# A nanobody against ThiS

The target is the thiamine biosynthesis protein ThiS from Alcaligenaceae.

Target sequence: MTTISISVNGLERTVEQGTTLAALVEQLQTEARQETDPTAVATAVNEIFVSRSARETYTLQANDAVFTFSPITGG

Starting nanobody, numbered sequentially along the chain: EVQLVESGGGLVQTGGSLRLSCTASGSISIFKIMGWYRQVPGTQYELVAGILSSGQTGYEDSVKGRFTISRDNAKNTLYLQMNSLKPEDTGMYYCAGKERGTLGLSWGQGTQVTVSS

Predicted complex (target, then binder):
């Protein structure tokens, strides 16, 4: 499998080549043990907001800088 | 430690307008992203609008064209102009900000917006 390196909120992360932004958001929500509710998440890639509706068609590229903005429930 | 305090909510008729303000106790230039969330009690939070430190804005589809987010760094204030309000815009509105190098959000206490039919 081919992987690429991106950053998420300033931290390096490896994902499979071909991963969409929507899939990344889902992975991040699962890791945080949050319900997968994309309406609570804002995303930006390389200083450009990517709307919730556009995430399914945005394919991550190597060295993309992804920022997420979502409520985080404390542990 | 930067505190966020929302104001400007209230009761308004369908088709009306409100302007929300979010005043910070310190410089808002520390935030990489700021935005407005809303919640009807018993539901999940919905992001309404966001603004990046670059000035680029983004909006939820249901409010696009009706709401405008802006900020004034000199006044340490984030704004949400809400026009053509609908009953479904009713909810508690929260200002939030995310600093560079942190994972968490700073949140305000919220301001109630109620839109009557």

The structures and binding effects described here may be plausible, but all are computed and none is measured.

## CDR3 and the strand bearing target Phe69

For this binder, K98R+G104Q is predicted to be binding-neutral. In CDR3, Lys98 rests against target Phe69. Arginine keeps that contact and adds hydrogen bonds to target Asn9 and the backbone of Thr68, while Gln104 loses the glycine's faint contact with target Ile72. Exposed hydrogen bonds compete with water, which may explain the lack of gain. The starting design remains the parent, the design to beat.

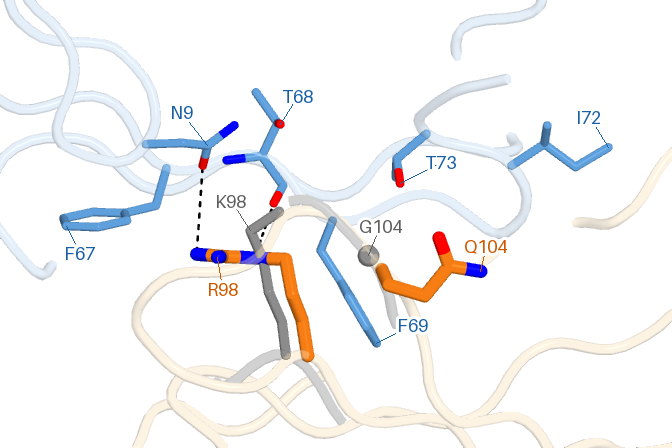
K98R+G104Q near target Asn9, Thr68, Phe69 and Ile72, with old side chains gray, new ones orange and target residues blue. In every panel, a dashed line is a polar contact in that particular model; the description keeps to bonds found in a majority of the models.

## CDR2 and the target's Glu47–Phe49 loop

One would expect the T57V candidate to bind about as tightly as the parent. Valine replaces threonine's hydroxyl with a methyl, but both only graze target Phe49, so there is probably little to gain or lose. The parent stands.

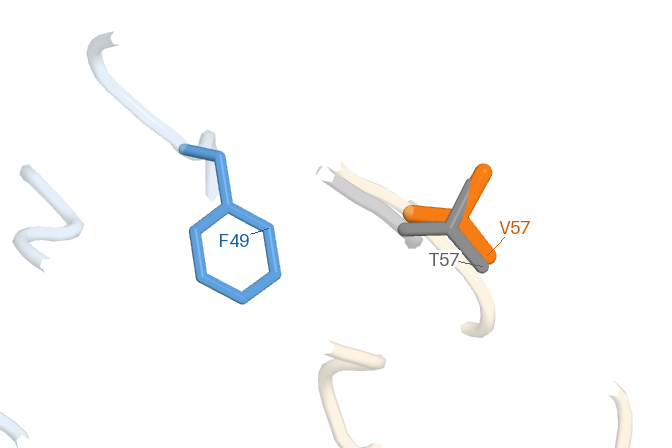
T57V beside target Phe49.

Next, Q56A versus the parent: they are predicted to bind about the same. Gln56 lies against target Ile48 and hydrogen-bonds to the backbone of Phe49, and alanine is too short for either. A new hydrogen bond from binder Asp61 to target Ser53 may compensate, or the glutamine may contribute little. The swap is not kept.

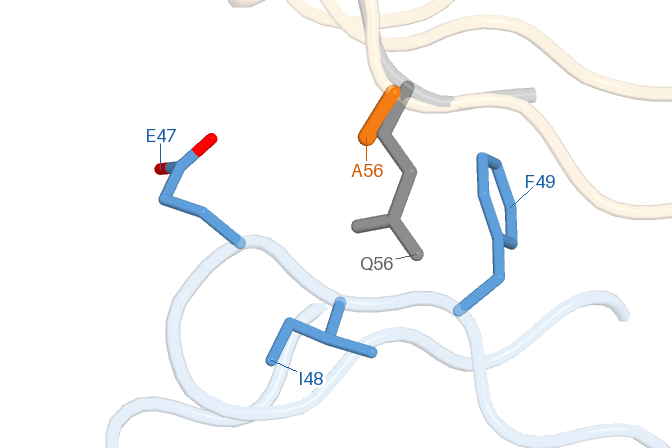
Q56A with target Glu47, Ile48 and Phe49.

## Around target Phe49 and Phe69

The predicted affinity of S53T+K98F comes out about even, so the parent stays. In CDR2, Thr53 loses the serine's marginal contact with target Glu47. Phe98 extends the nonpolar contact from target Phe69 to Pro71, but the binder's framework Leu47 leaves Phe69 for Phe49, and Gln56 loses its hydrogen bond. These changes may cancel.

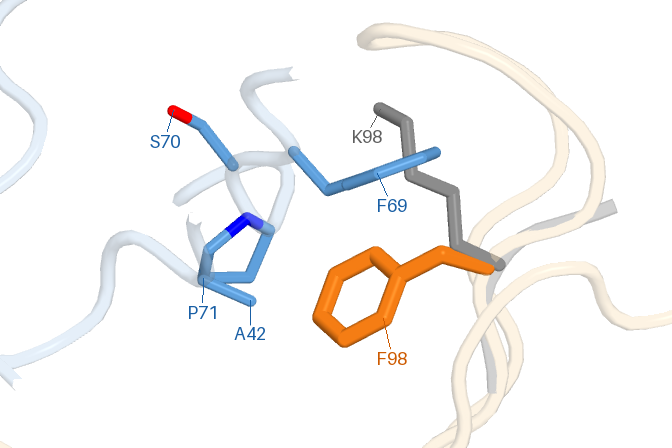
K98F among target Ala42, Phe69, Ser70 and Pro71, with the old binder overlaid on the new pose.

The combination I33L+L52K+S54D is predicted to hinder binding and is dropped. No reliable complex emerges, so only the parent offers clues. There, Ile33 in CDR1 touches target Phe49 and Phe69, Leu52 meets Ala44, Glu47 and Phe49, and Ser54 skims Glu47. Lysine could bury a charge, aspartate could repel Glu47, or leucine's different branching could fit poorly.

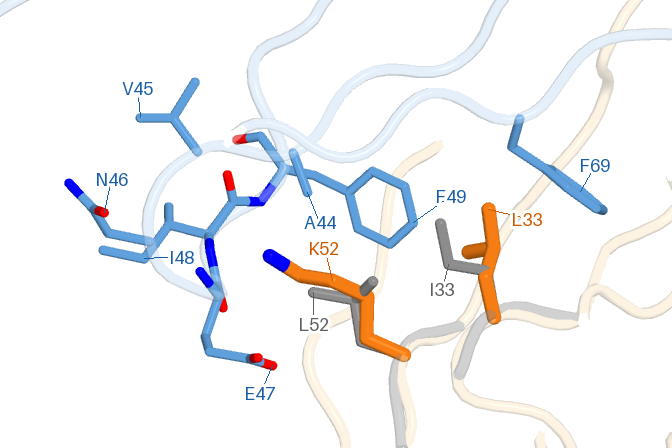
L52K and I33L near target Ala44, Glu47, Phe49 and Phe69, with the candidate overlaid on the parent's pose.

One would expect Q56N+K98L+L103F to bind more tightly than the parent, and it becomes the new parent. The shorter Asn56 hydrogen-bonds to the backbone of target Glu47 instead of Phe49. Leu98 keeps the contact with target Phe69 without carrying a charge. In CDR3, Phe103 settles against target Asn9 and Gly10, where leucine had little contact. The added nonpolar surface plausibly outweighs a few contacts lost nearby, though no single swap can take the credit.

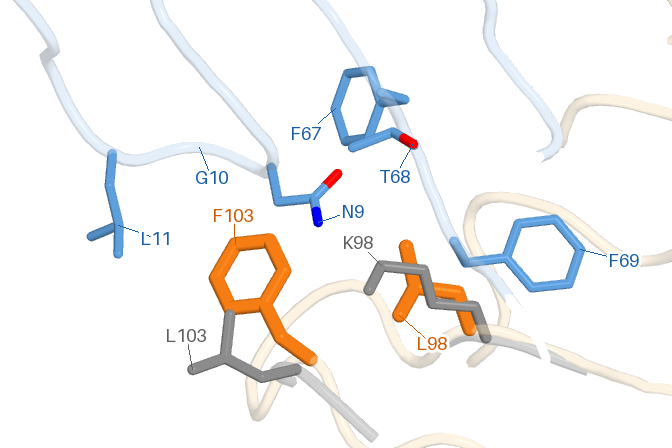
K98L and L103F with target Asn9, Gly10, Phe67 and Phe69.

Now K32G+Y59D+L98H versus this parent: predicted binding is about the same. Removing the Lys32 side chain from CDR1 breaks a salt bridge to target Glu47 and most of a contact with Phe67. His98 reaches both target Phe67 and Phe69, and Asp59 in CDR2 brushes Phe49 and Ser51, where tyrosine had no lasting contact. The salt bridge may be dispensable or its loss offset. None of these swaps is kept.

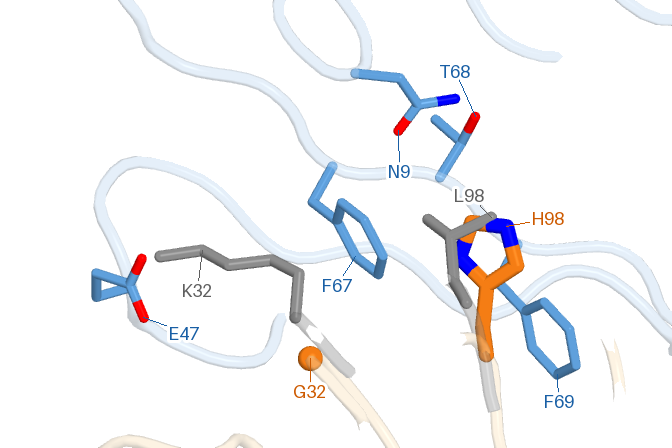
L98H and K32G with target Glu47, Phe67 and Phe69.

## CDR2 over target Glu47 and Phe49

The predicted affinity of G50L+N56Y comes out far behind, and the parent stands. The candidate has no dependable pose. In the parent, Gly50 sits at the edge of target Phe49, perhaps with no room for a side chain, and Asn56 makes a hydrogen bond that a bulky tyrosine might disrupt.

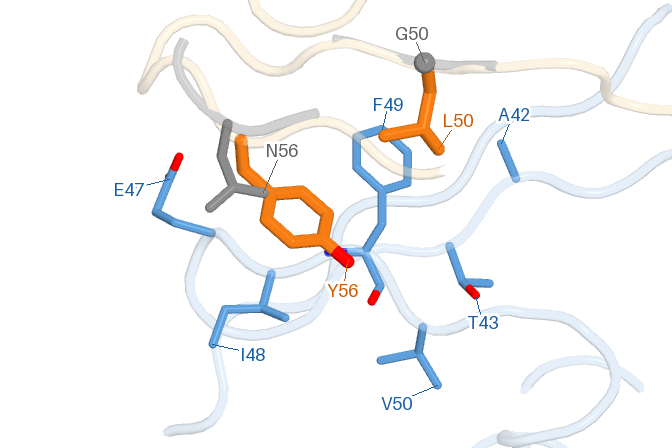
N56Y and G50L near target Glu47, Ile48 and Phe49, with the candidate overlaid on the parent's pose.

For this binder, N56Y+G58D is predicted to be binding-neutral and is set aside. Tyr56 trades the hydrogen bond to target Glu47 for contact with Ile48, and Asp58 leans on target Phe49, which glycine hardly reached. Tyrosine can be accommodated here, making Leu50 the likelier cause of the previous candidate's drop.

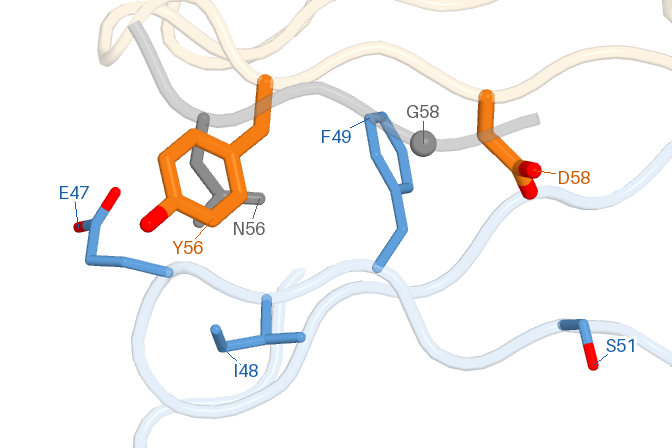
N56Y+G58D with target Glu47, Ile48, Phe49 and Ser51.

One would expect I51V+L52V to bind more tightly, and both swaps pass into the new parent. Position 51 remains marginal to target Phe49, and Val52 touches the same target residues as leucine: Ala44, Glu47 and Phe49. The differences lie nearby, where binder Ser54 takes over from Asn56 in hydrogen-bonding to the Glu47 backbone and binder Leu47 reaches Phe49. Smaller side chains may let CDR2 seat more snugly.

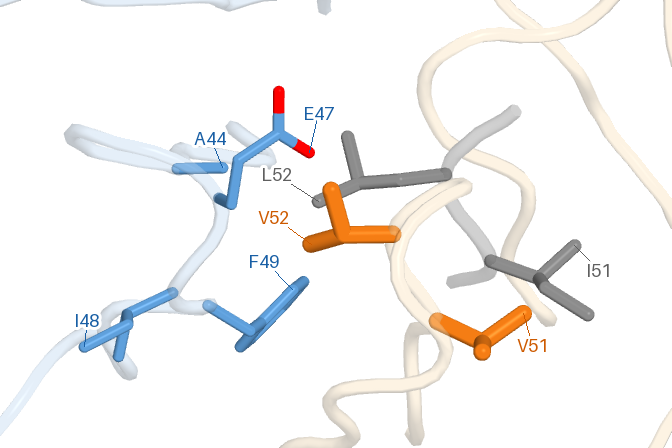
I51V+L52V with target Ala44, Glu47, Ile48 and Phe49.

Then V52L+F103L versus the parent: the candidate is predicted to bind more weakly and is not kept. Leu52 has the same neighbors as valine, but the Ser54 hydrogen bond disappears. Phe103 spans target Asn9, Gly10 and Phe67, whereas leucine holds only Asn9. Either reversal could be responsible.

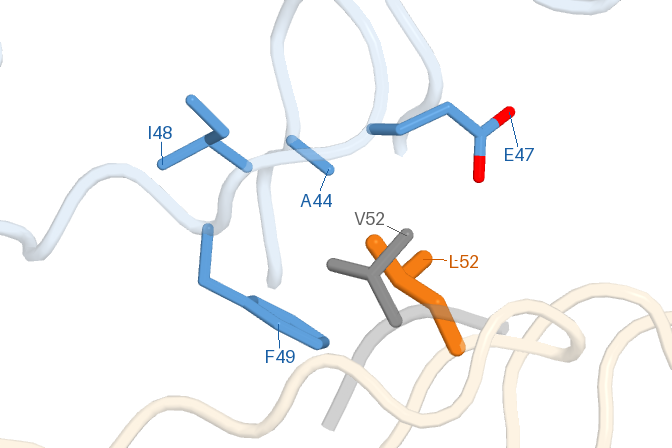
V52L with target Ala44, Glu47, Ile48 and Phe49.

The predicted affinity of V52L+S54A comes out behind, leaving the parent in place. Leu52 again keeps its contacts, but Ala54 lacks the hydroxyl that bonds to the backbone of target Glu47. Binder Leu47 also loses its backbone hydrogen bond to target Thr39. Both V52L candidates lose the Ser54 bond, suggesting that valine and serine work together, though neither is tested alone.

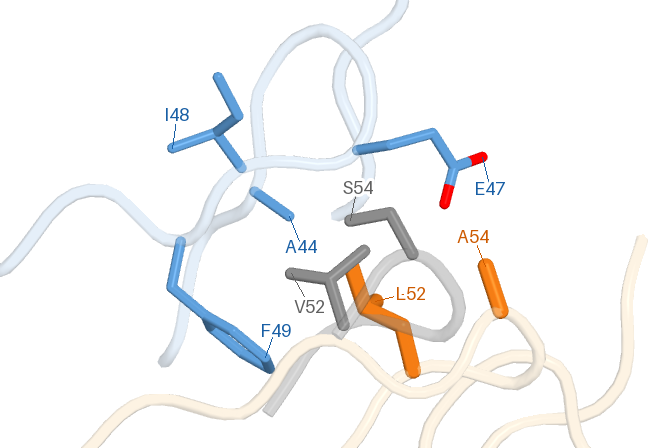
V52L+S54A with target Ala44, Glu47, Ile48 and Phe49.

For this binder, T57Y is predicted to be binding-neutral and is not adopted. Even this large ring only skims target Phe49, and a new contact between binder Glu60 and target Ser51 brings no evident gain. Together with T57V, this suggests that position 57 points away from the interface.

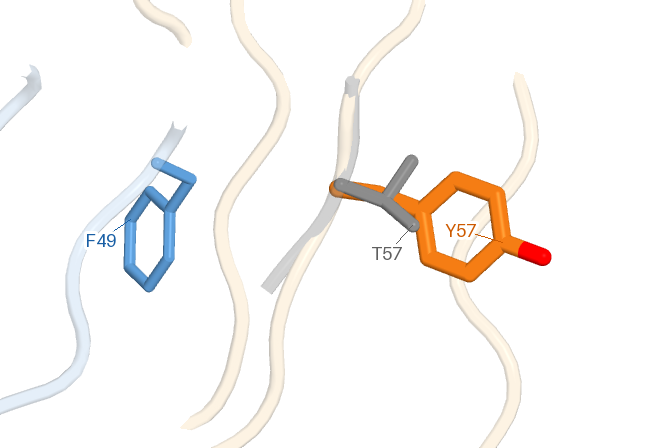
T57Y beside target Phe49.

## CDR2, CDR3 and the target's aromatic patch

One would expect S54I+L98M+F103P to bind more weakly than the parent, which stays. Ile54 touches target Glu47 but cannot make serine's hydrogen bond. Met98 adds target Phe67 to the contact with Phe69, while Pro103 gives up the ring's hold on Asn9, Gly10 and Phe67. The losses at 54 and 103 are the likelier causes, and proline may also reshape CDR3.

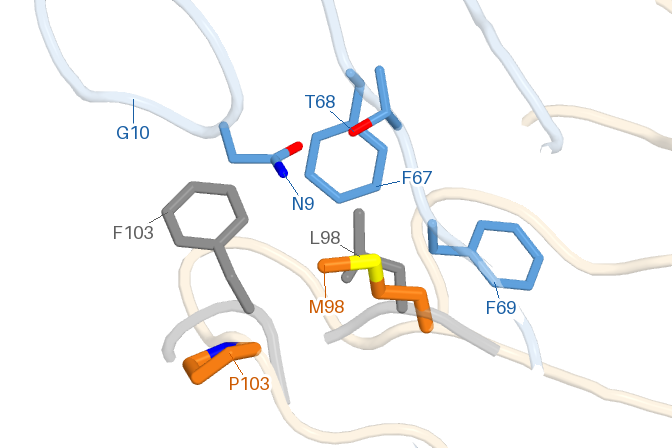
L98M and F103P with target Asn9, Gly10, Phe67 and Phe69.

Next, G58I versus the parent: the candidate is predicted to bind far more tightly and becomes the parent. Gly58 scarcely reaches target Phe49, whereas isoleucine lies against it. Binder Leu47 shifts from Phe49 to target Ala40 and Phe69, giving up its backbone bond to Thr39, and binder Tyr37 gains a hydrogen bond to the Phe69 backbone. This lone swap earns the credit. Aspartate also reached Phe49 in a candidate that gained nothing, so covering the ring with a nonpolar group is probably what matters.

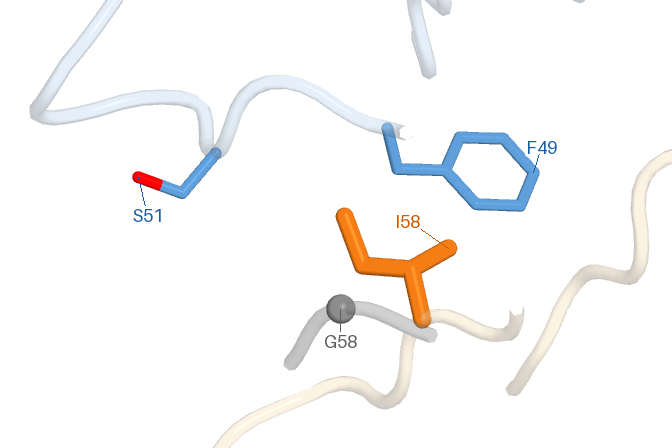
G58I with target Phe49 and Ser51.

The predicted affinity of A96L+L98F comes out far behind, and the parent is retained. No trustworthy pose is found. In the parent, Ala96 at the base of CDR3 lies just at the edge of target Phe69, and Leu98 covers Phe67 and Phe69. Enlarging both may overcrowd this patch. Phe98 was tolerated in an earlier background, so suspicion falls on Leu96 or the pairing.

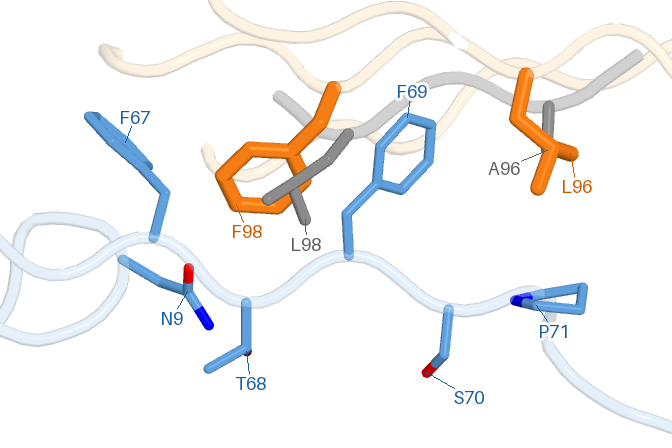
A96L+L98F near target Phe67, Phe69, Ser70 and Pro71.

## What ThiS wants from a binder

The best design carries I51V+L52V+Q56N+G58I+K98L+L103F. It has a confidently modelled interface and is predicted to bind far more tightly than the start.

Final sequence: EVQLVESGGGLVQTGGSLRLSCTASGSISIFKIMGWYRQVPGTQYELVAGVVSSGNTIYEDSVKGRFTISRDNAKNTLYLQMNSLKPEDTGMYYCAGLERGTFGLSWGQGTQVTVSS

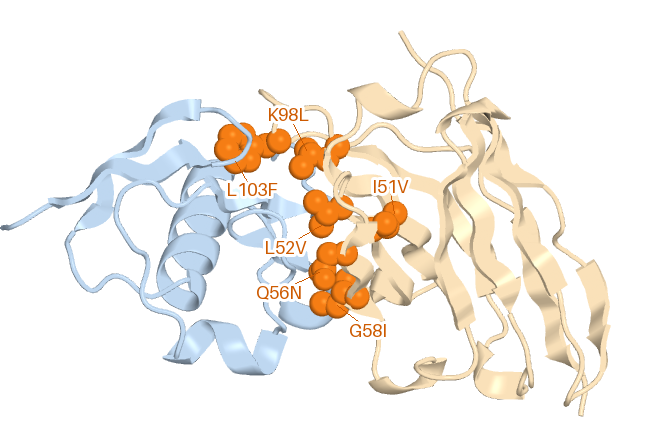
The final complex, with the target pale blue, the binder pale orange and side chains that differ from the start as orange spheres.

The predictions favor nonpolar cover for the target's Phe49, Phe67 and Phe69. Binder Ile58 on Phe49 has the clearest support, with Ile33 and Leu98 completing the cover, although position 98 accepts varied side chains. The framework's Tyr37, Tyr45, Leu47 and Trp107, never varied here, hold the surface around target Phe69 and Pro71.

Near target Glu47, the predictions favor a compact valine at binder position 52 and a hydrogen-bonding serine at 54. Near target Asn9, they favor an aromatic ring at 103, which in the final model touches target Val8, Asn9 and Leu28. Binder positions 56 and 57 appear permissive.

On the evidence of combined swaps, the things to avoid are bulk at binder positions 50 and 96, charges at 52 and 54, and loss of the Ser54 hydroxyl or the Phe103 ring.